# Mutating an antibody Fv against a bacterial Rieske protein

Target, a bacterial Rieske 2Fe-2S domain-containing protein: MKASSDYSPGTSRPAGEYPVGQASDFSERQARVFVINGIEIGVYRRGSRFYAYRNTCPHQGGPVCEGMVLGKVEPNVEGDRTITGERFSEDLLHIVCPWHGYEYDLTTGRCVTDSRMRLRTHDVVQRGEELYVRA

Starting antibody Fv: VH: EVQLQESGPGLVKPSETLSLTCTVSGDSVRNYNWNWIRQPPGRALEWMGYITLGGRTYYSLSLRSRITISRDTSKNQYSLRLSSVTAADTAMYYCALIDSSSYALAYWGQGTTVTVSS VL: DIVLTQSPSSLSASVGDRVTITCRASESIKKGRFNWLHWFQQKPGKAPKLLIYLASKLQSGVPSRFSGSGSGTDFTLTISSLQPEDFATYYCQQLTFKSSTFGQGTKLEIK

Backbone model:
Amino acid sequence: MKASSDYSPGTSRPAGEYPVGQASDFSERQARVFVINGIEIGVYRRGSRFYAYRNTCPHQGGPVCEGMVLGKVEPNVEGDRTITGERFSEDLLHIVCPWHGYEYDLTTGRCVTDSRMRLRTHDVVQRGEELYVRA
Amino acid sequence: EVQLQESGPGLVKPSETLSLTCTVSGDSVRNYNWNWIRQPPGRALEWMGYITLGGRTYYSLSLRSRITISRDTSKNQYSLRLSSVTAADTAMYYCALIDSSSYALAYWGQGTTVTVSS
Amino acid sequence: DIVLTQSPSSLSASVGDRVTITCRASESIKKGRFNWLHWFQQKPGKAPKLLIYLASKLQSGVPSRFSGSGSGTDFTLTISSLQPEDFATYYCQQLTFKSSTFGQGTKLEIK
Repeated sequence: MKASSDYSPGTSRPAGEYPVGQASDFSERQARVFVINGIEIGVYRRGSRFYAYRNTCPHQGGPVCEGMVLGKVEPNVEGDRTITGERFSEDLLHIVCPWHGYEYDLTTGRCVTDSRMRLRTHDVVQRGEELYVRA
Repeated sequence: EVQLQESGPGLVKPSETLSLTCTVSGDSVRNYNWNWIRQPPGRALEWMGYITLGGRTYYSLSLRSRITISRDTSKNQYSLRLSSVTAADTAMYYCALIDSSSYALAYWGQGTTVTVSS
Repeated sequence: DIVLTQSPSSLSASVGDRVTITCRASESIKKGRFNWLHWFQQKPGKAPKLLIYLASKLQSGVPSRFSGSGSGTDFTLTISSLQPEDFATYYCQQLTFKSSTFGQGTKLEIK
């Protein structure tokens, strides 16, 4: 929970929170993978928000955070209204597991094609520029 | 804009270890899956192996017994070591990254030539 | 390992021609809704340049005369109207999480 506006400079982080760097270290659509208590956790940036998921695909255990991040596929329509291929929408990003291609909504972790599957989610706490993951 | 630059000795003696470094600028080595690809003169591209976001390494079967890929986040570099080289290891060596938006080798270094000769 | 076989190994064509290069995989490379196959152009003395990713998607900055198609094991790179700068060698590549292979290449000569 990141609800407090008051924290003391130099205060140690609470137990169960693990540092993952600074907000400026993270690029859009690029995961960084951390090992926290023997568990791999991928951390994603989307604008000013951050999302963390266990690097384990619920399908068969693949390293889901090491795959692609794609937008929704749409036709690429030119100014003359011709279609010259496909494009990816910036409105909705999917995390794609590299083993079998299962897709998960980047902001919720829910599987796009099977509502019973969801990535294991971890909270990201931001204090100033510093980021932490609860595990 | 990420930039990649290979460096290392251009000449290596047979039976020694070939060591190359890829220096990354414009982004962090932690953000990508990092590959080595080589190309003997006049021949096809050969994928050698890579190191993943999570630090796992995967190598081509033919090179598995002789190759090590590692990364150094403090220097923003990743490296290739290939032991027990022969003349067959003479090639242009490229570093390249897999872009998460395409899962393809979107960015390549210029390449560096390594010759294995006495 | 998945073997990629390109056809033809070389060809000559004139500016303005439509050129087709094929790539056949020894086993299916489709996973989920994606075909994990990419196409590269390599000019002499230069690093390869990504043209097409995931079988059919055009890489940013690549001219629209390049297109890709196919699924499963059979894939095609097409240049709709050949330009002088398209003289190069073309490679297909499959890229799984654990390994990758390249095709043997197709050398395109401008007549």

H: and L: mark the antibody's heavy and light chains; unprefixed residues belong to the target. Numbering is sequential along each chain.

The heavy chain starts out facing Gln30 to Phe34, the acidic Glu40 and Glu66, and Gly67 to Val69. The light chain covers Met68, Pro98 to His100, and Glu103. All structures and outcomes here are computed, not measured. Each design is built from and compared with the reference, the best design so far.

## L:G32R + L:N35S

Do these mutations make the antibody less effective at binding?

Prediction: No, more effective. In CDR-L1, L:Gly32 offers only a backbone hydrogen bond to His100. Arginine instead lies along His100, Gly101 and Tyr102 and hydrogen-bonds to Tyr102 and Thr113. Position L:35 has no steady contact before or after, so arginine's reach is the likelier cause. This design becomes the reference.

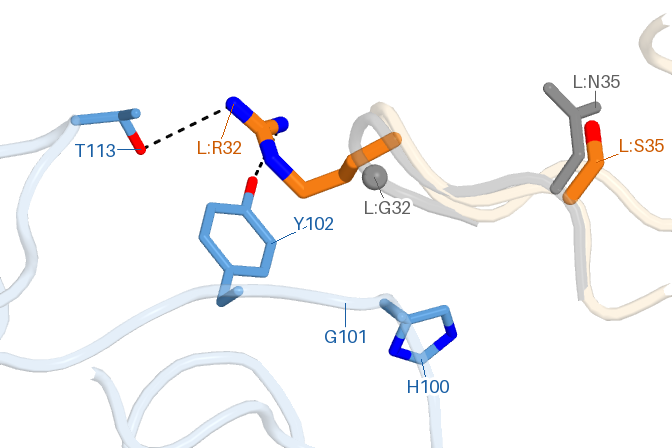
L:G32R + L:N35S near His100, Gly101, Tyr102 and Thr113, with old side chains gray, new ones orange and target residues blue. Here and below, any dashes link polar atoms that lie close in one sampled model; the discussion ignores those that don't recur across predictions.

## H:N31Y + L:F97P

You need a binder at least as good as the reference. Does this design clear that bar?

Prediction: No, it falls short. In CDR-H1, tyrosine trades H:Asn31's hydrogen bond to Arg32 for packing there and a bond to Asp25's backbone. In CDR-L3, proline keeps L:Phe97's contacts with Pro98 and Trp99 but misses Pro63. Either loss could matter.

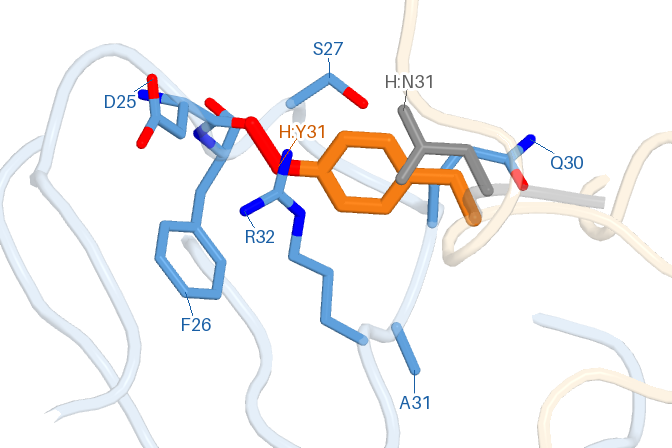
H:N31Y with Asp25, Gln30 and Arg32.

## H:R30N + H:S100F

Is this design a stronger binder than the reference, or a weaker one?

Prediction: A weaker one. Asparagine gives up H:Arg30's hydrogen bond to Val33's backbone. In CDR-H3, phenylalanine rests against Gln30 and Glu66, but H:Ser100's bonds to the Arg29 and Val69 backbones vanish and the antibody shifts. A bulky ring may fit poorly among these polar groups.

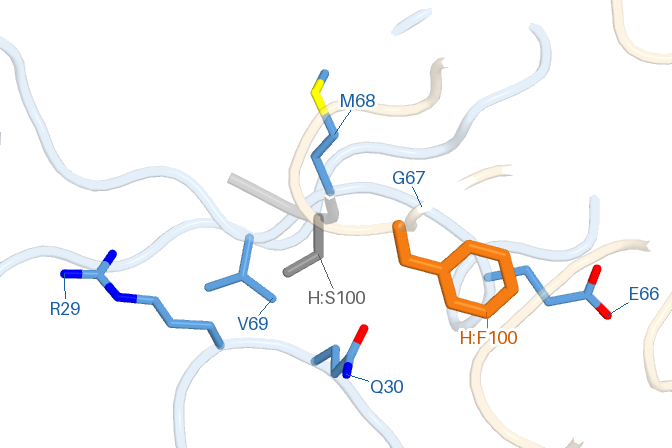
H:S100F with Arg29, Gln30, Glu66 and Val69.

## H:R30T + H:Y103F

Does this pair weaken binding?

Prediction: Yes. Threonine only grazes Arg32 and lacks the bond to Val33. Phenylalanine at H:103 sits against Gly67 and Met68 just as tyrosine does, so the shortened H:30 is the more visible suspect.

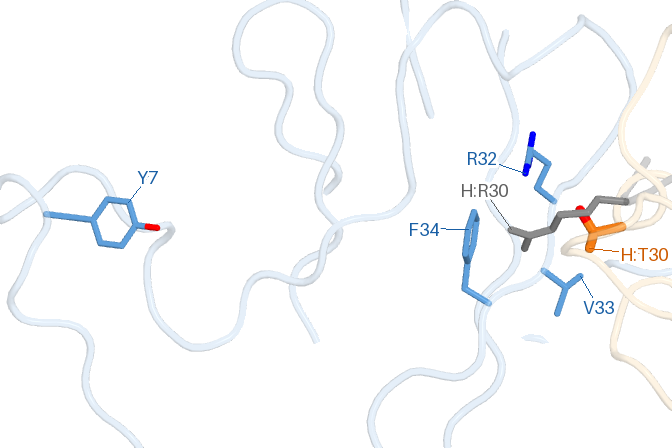
H:R30T with Arg32, Val33 and Phe34.

## H:S100Q + L:W36F

Does this design at least match the reference?

Prediction: Yes, and surpasses it. Glutamine drops serine's bond to Arg29 but keeps the backbone pairing with Val69 and adds hydrogen bonds to the Ala31, Cys65 and Gly67 backbones. Its long side chain ends in an amide that both donates and accepts, which plausibly suits this pocket. At framework position L:36, phenylalanine preserves tryptophan's contact with Met68. Both mutations carry forward.

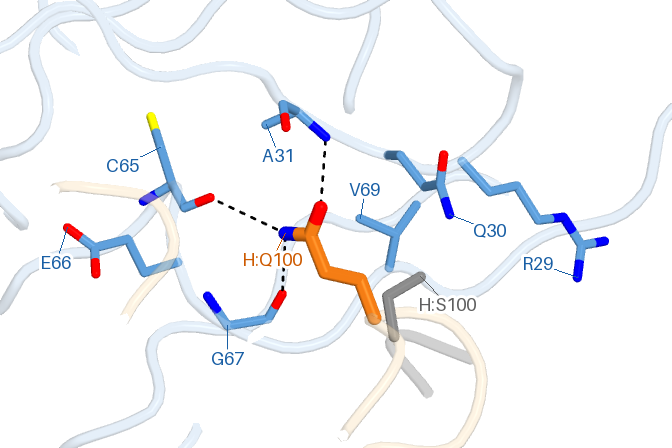
H:S100Q with Ala31, Cys65, Gly67 and Val69.

## H:N33H + L:L95Y

Which better describes this design, stronger or weaker?

Prediction: Stronger. H:Asn33 hardly reaches Glu66, whereas histidine presses against it and hydrogen-bonds to its backbone. H:Tyr103 also gains a bond to that backbone. Neither residue at L:95 steadily touches the target, so a closer fit around Glu66 is the likelier explanation. This is the new reference.

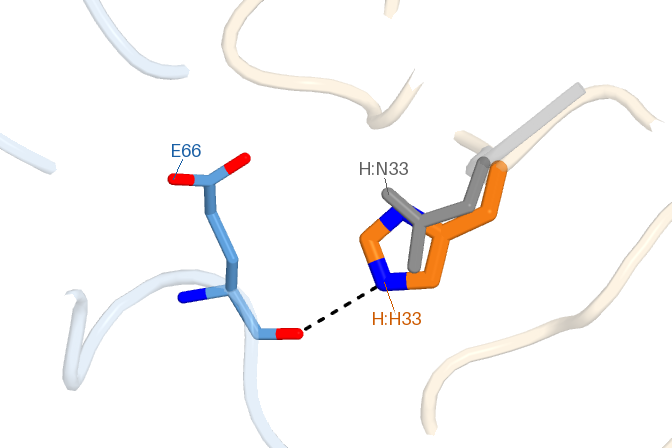
H:N33H with Glu66.

## H:G54D + L:R33K

Do these mutations make the antibody less effective?

Prediction: Yes, far less. No reliable bound structure emerges, so the new contacts are unknown. In the reference, the backbone of H:Gly54 in CDR-H2 bonds to Glu66, while L:Arg33 touches Val73 and forms a salt bridge with Glu103. Lysine keeps the positive charge, but aspartate would bring a negative one near Glu40 and Glu66, making repulsion a reasonable guess.

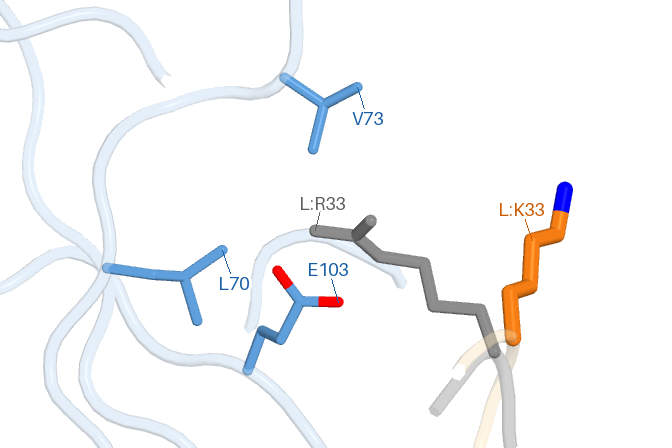
L:R33K, overlaid on the reference's pose, with Leu70, Val73 and Glu103.

## H:Y32M + L:F36Y

Is this design at least as good as the reference?

Prediction: No, it falls short. Methionine loses H:Tyr32's faint contact with Gln30, and tyrosine at L:36 still meets Met68. Nearby, H:Arg30 and H:Asn31 lose their hydrogen bonds to Val33 and Arg32. The H:32 ring may help hold CDR-H1 in shape, though the added hydroxyl at L:36 could also cost something.

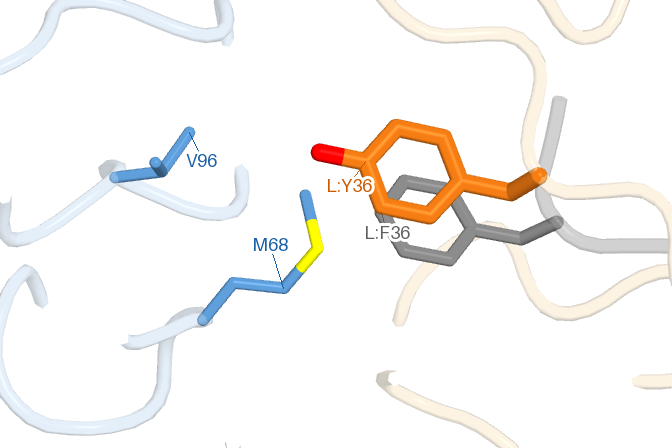
L:F36Y with Met68 and Val96.

## H:S28R + H:R30L

Is this a stronger binder or a weaker one?

Prediction: Neither; it binds about equally. Arginine at H:28 replaces a hydrogen bond to Arg32 with a nearby like charge. Leucine at H:30 removes such a charge but also the contacts with Val33 and Phe34. The contacts do not explain the tie, which suggests H:Arg30 is replaceable in some settings. The reference stays.

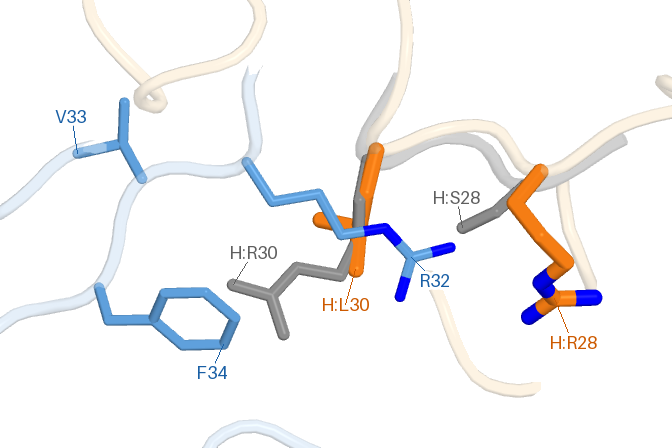
H:S28R + H:R30L with Arg32, Val33 and Phe34.

## H:R56N + L:F97Y

Does this pair reduce binding?

Prediction: Yes. H:Arg56 in CDR-H2 forms salt bridges with Glu40 and Glu66, which the short, neutral asparagine merely brushes. Tyrosine at L:97 retains most of phenylalanine's packing and hydrogen-bonds to Glu66, so the missing positive charge probably dominates.

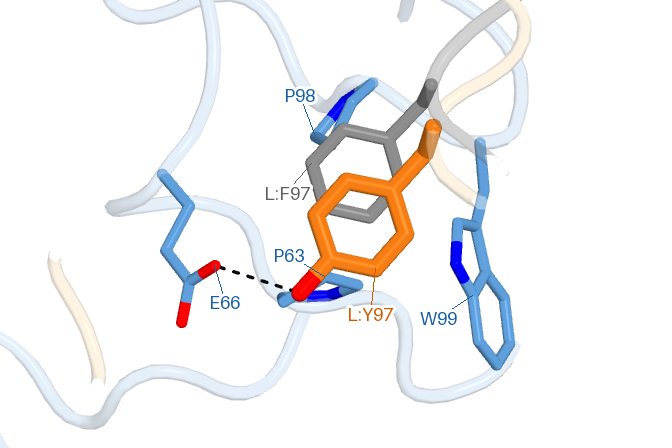
L:F97Y with Pro63, Glu66, Pro98 and Trp99.

## H:L53W + H:R56V

Does this design clear the bar set by the reference?

Prediction: No, it falls far short. Valine at H:56 makes no steady contact, again leaving the glutamates without their salt bridges. Tryptophan keeps H:Leu53's contact with Glu66 but loses Val33, and CDR-H1 sheds its bonds to Arg32 and Val33. Added bulk may compound the lost charge.

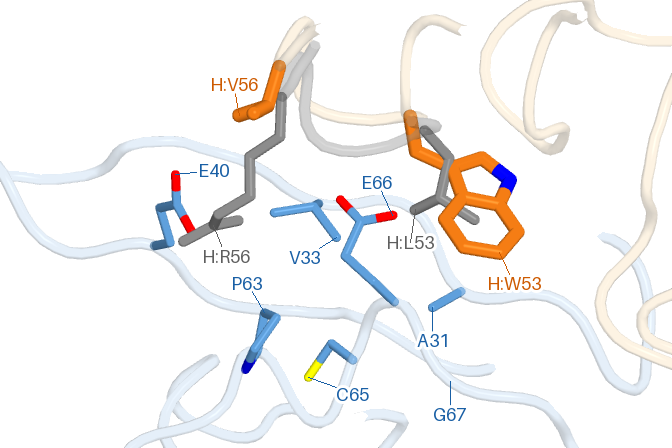
H:L53W + H:R56V with Val33, Glu40, Pro63 and Glu66.

## H:G54R + H:S101P

Is this design stronger or weaker than the reference?

Prediction: Neither; it is about equivalent. Arginine keeps glycine's backbone bond to Glu66 and adds a salt bridge with Glu40. Proline touches Arg29, which H:Ser101 only skims, while H:Asn31 loses Gln30 and H:Arg56 loses Pro63. Position H:54 evidently has room for a side chain, but gains and losses may cancel. The reference stays.

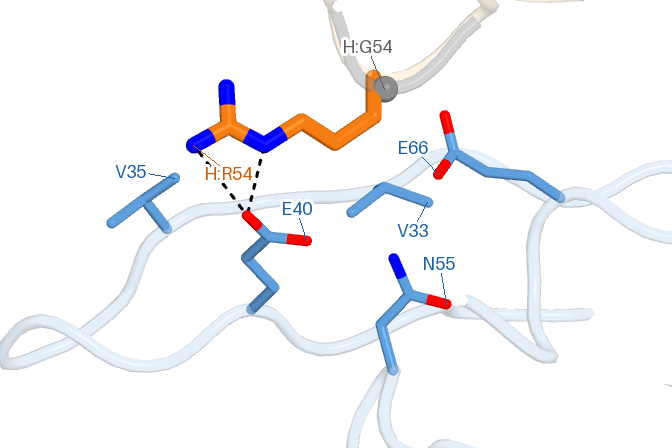
H:G54R with Val33, Glu40 and Glu66.

## L:L54V + L:T96L

Do these mutations make the antibody less effective?

Prediction: No, about equally effective. In CDR-L2, the shorter valine retreats from Met68, and leucine at L:96 loses threonine's marginal contact with Pro98. Neither contact seems decisive, perhaps because other residues still cover Met68 and Pro98. The reference is unchanged.

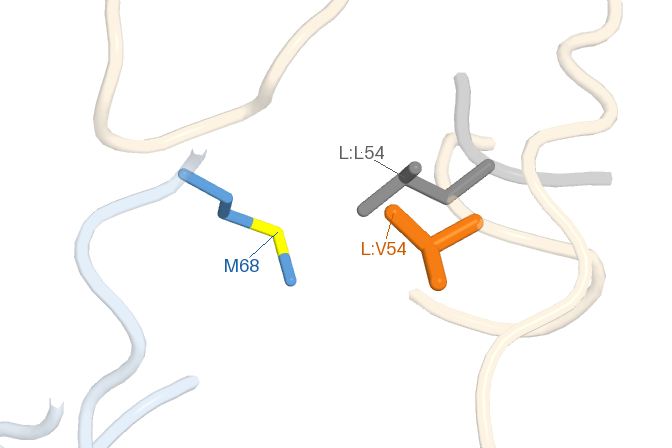
L:L54V with Met68.

## H:R30G + L:F97M

Is this design at least the reference's equal?

Prediction: No, it falls short. Glycine at H:30 gives up Val33 and Phe34. Methionine at L:97 reaches Pro63, Glu66 and Pro98 but not Trp99, which L:Lys31 also releases. Lost aromatic packing or a looser CDR-H1 could be responsible.

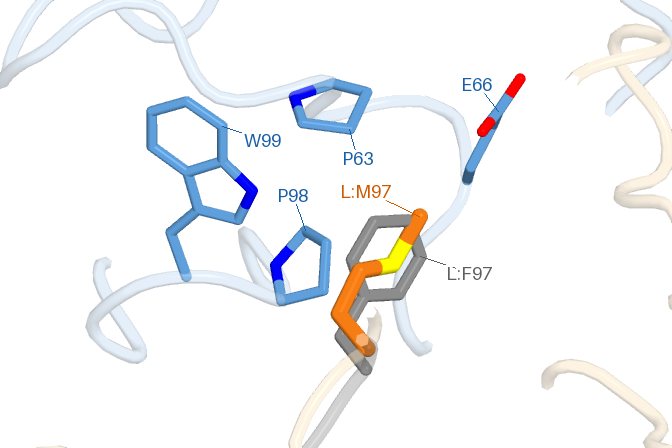
L:F97M with Pro63, Glu66, Pro98 and Trp99.

## What this target wants

The best design carries H:N33H + H:S100Q + L:G32R + L:N35S + L:W36F + L:L95Y. It is predicted to bind far better than the starting antibody, with a confidently modelled interface.

Final sequence: VH: EVQLQESGPGLVKPSETLSLTCTVSGDSVRNYHWNWIRQPPGRALEWMGYITLGGRTYYSLSLRSRITISRDTSKNQYSLRLSSVTAADTAMYYCALIDQSSYALAYWGQGTTVTVSS VL: DIVLTQSPSSLSASVGDRVTITCRASESIKKRRFSFLHWFQQKPGKAPKLLIYLASKLQSGVPSRFSGSGSGTDFTLTISSLQPEDFATYYCQQYTFKSSTFGQGTKLEIK

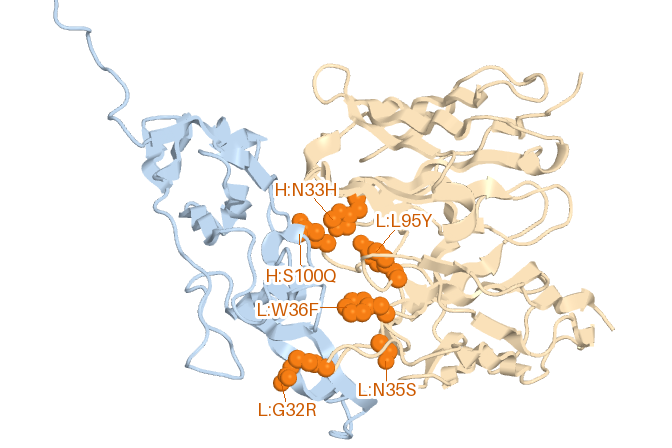
The final complex, with the target pale blue, the antibody pale orange and mutated side chains as orange spheres.

Because mutations come in pairs, each residue's role remains an inference. The predictions favor long or ring-shaped polar side chains that reach hydrogen-bonding partners: arginine at L:32 for Tyr102 and Thr113, glutamine at H:100 for the Ala31, Cys65 and Gly67 backbones, and histidine at H:33 for Glu66's backbone.

They also favor positive charge opposite the glutamates, with H:Arg56 facing Glu40 and Glu66, and L:Arg33 facing Glu103. Aromatic rings suit the nonpolar patches: L:Phe97 against Pro63, Pro98 and Trp99, and L:Phe34, L:Phe36 and H:Tyr103 around Met68. CDR-H1 is best left able to bond with Arg32 and Val33.

The predictions argue against an acid at H:54, a short neutral residue at H:56, and bulky rings at H:53 or H:100. They also disfavor asparagine, threonine or glycine at H:30, although leucine is tolerated there alongside H:S28R.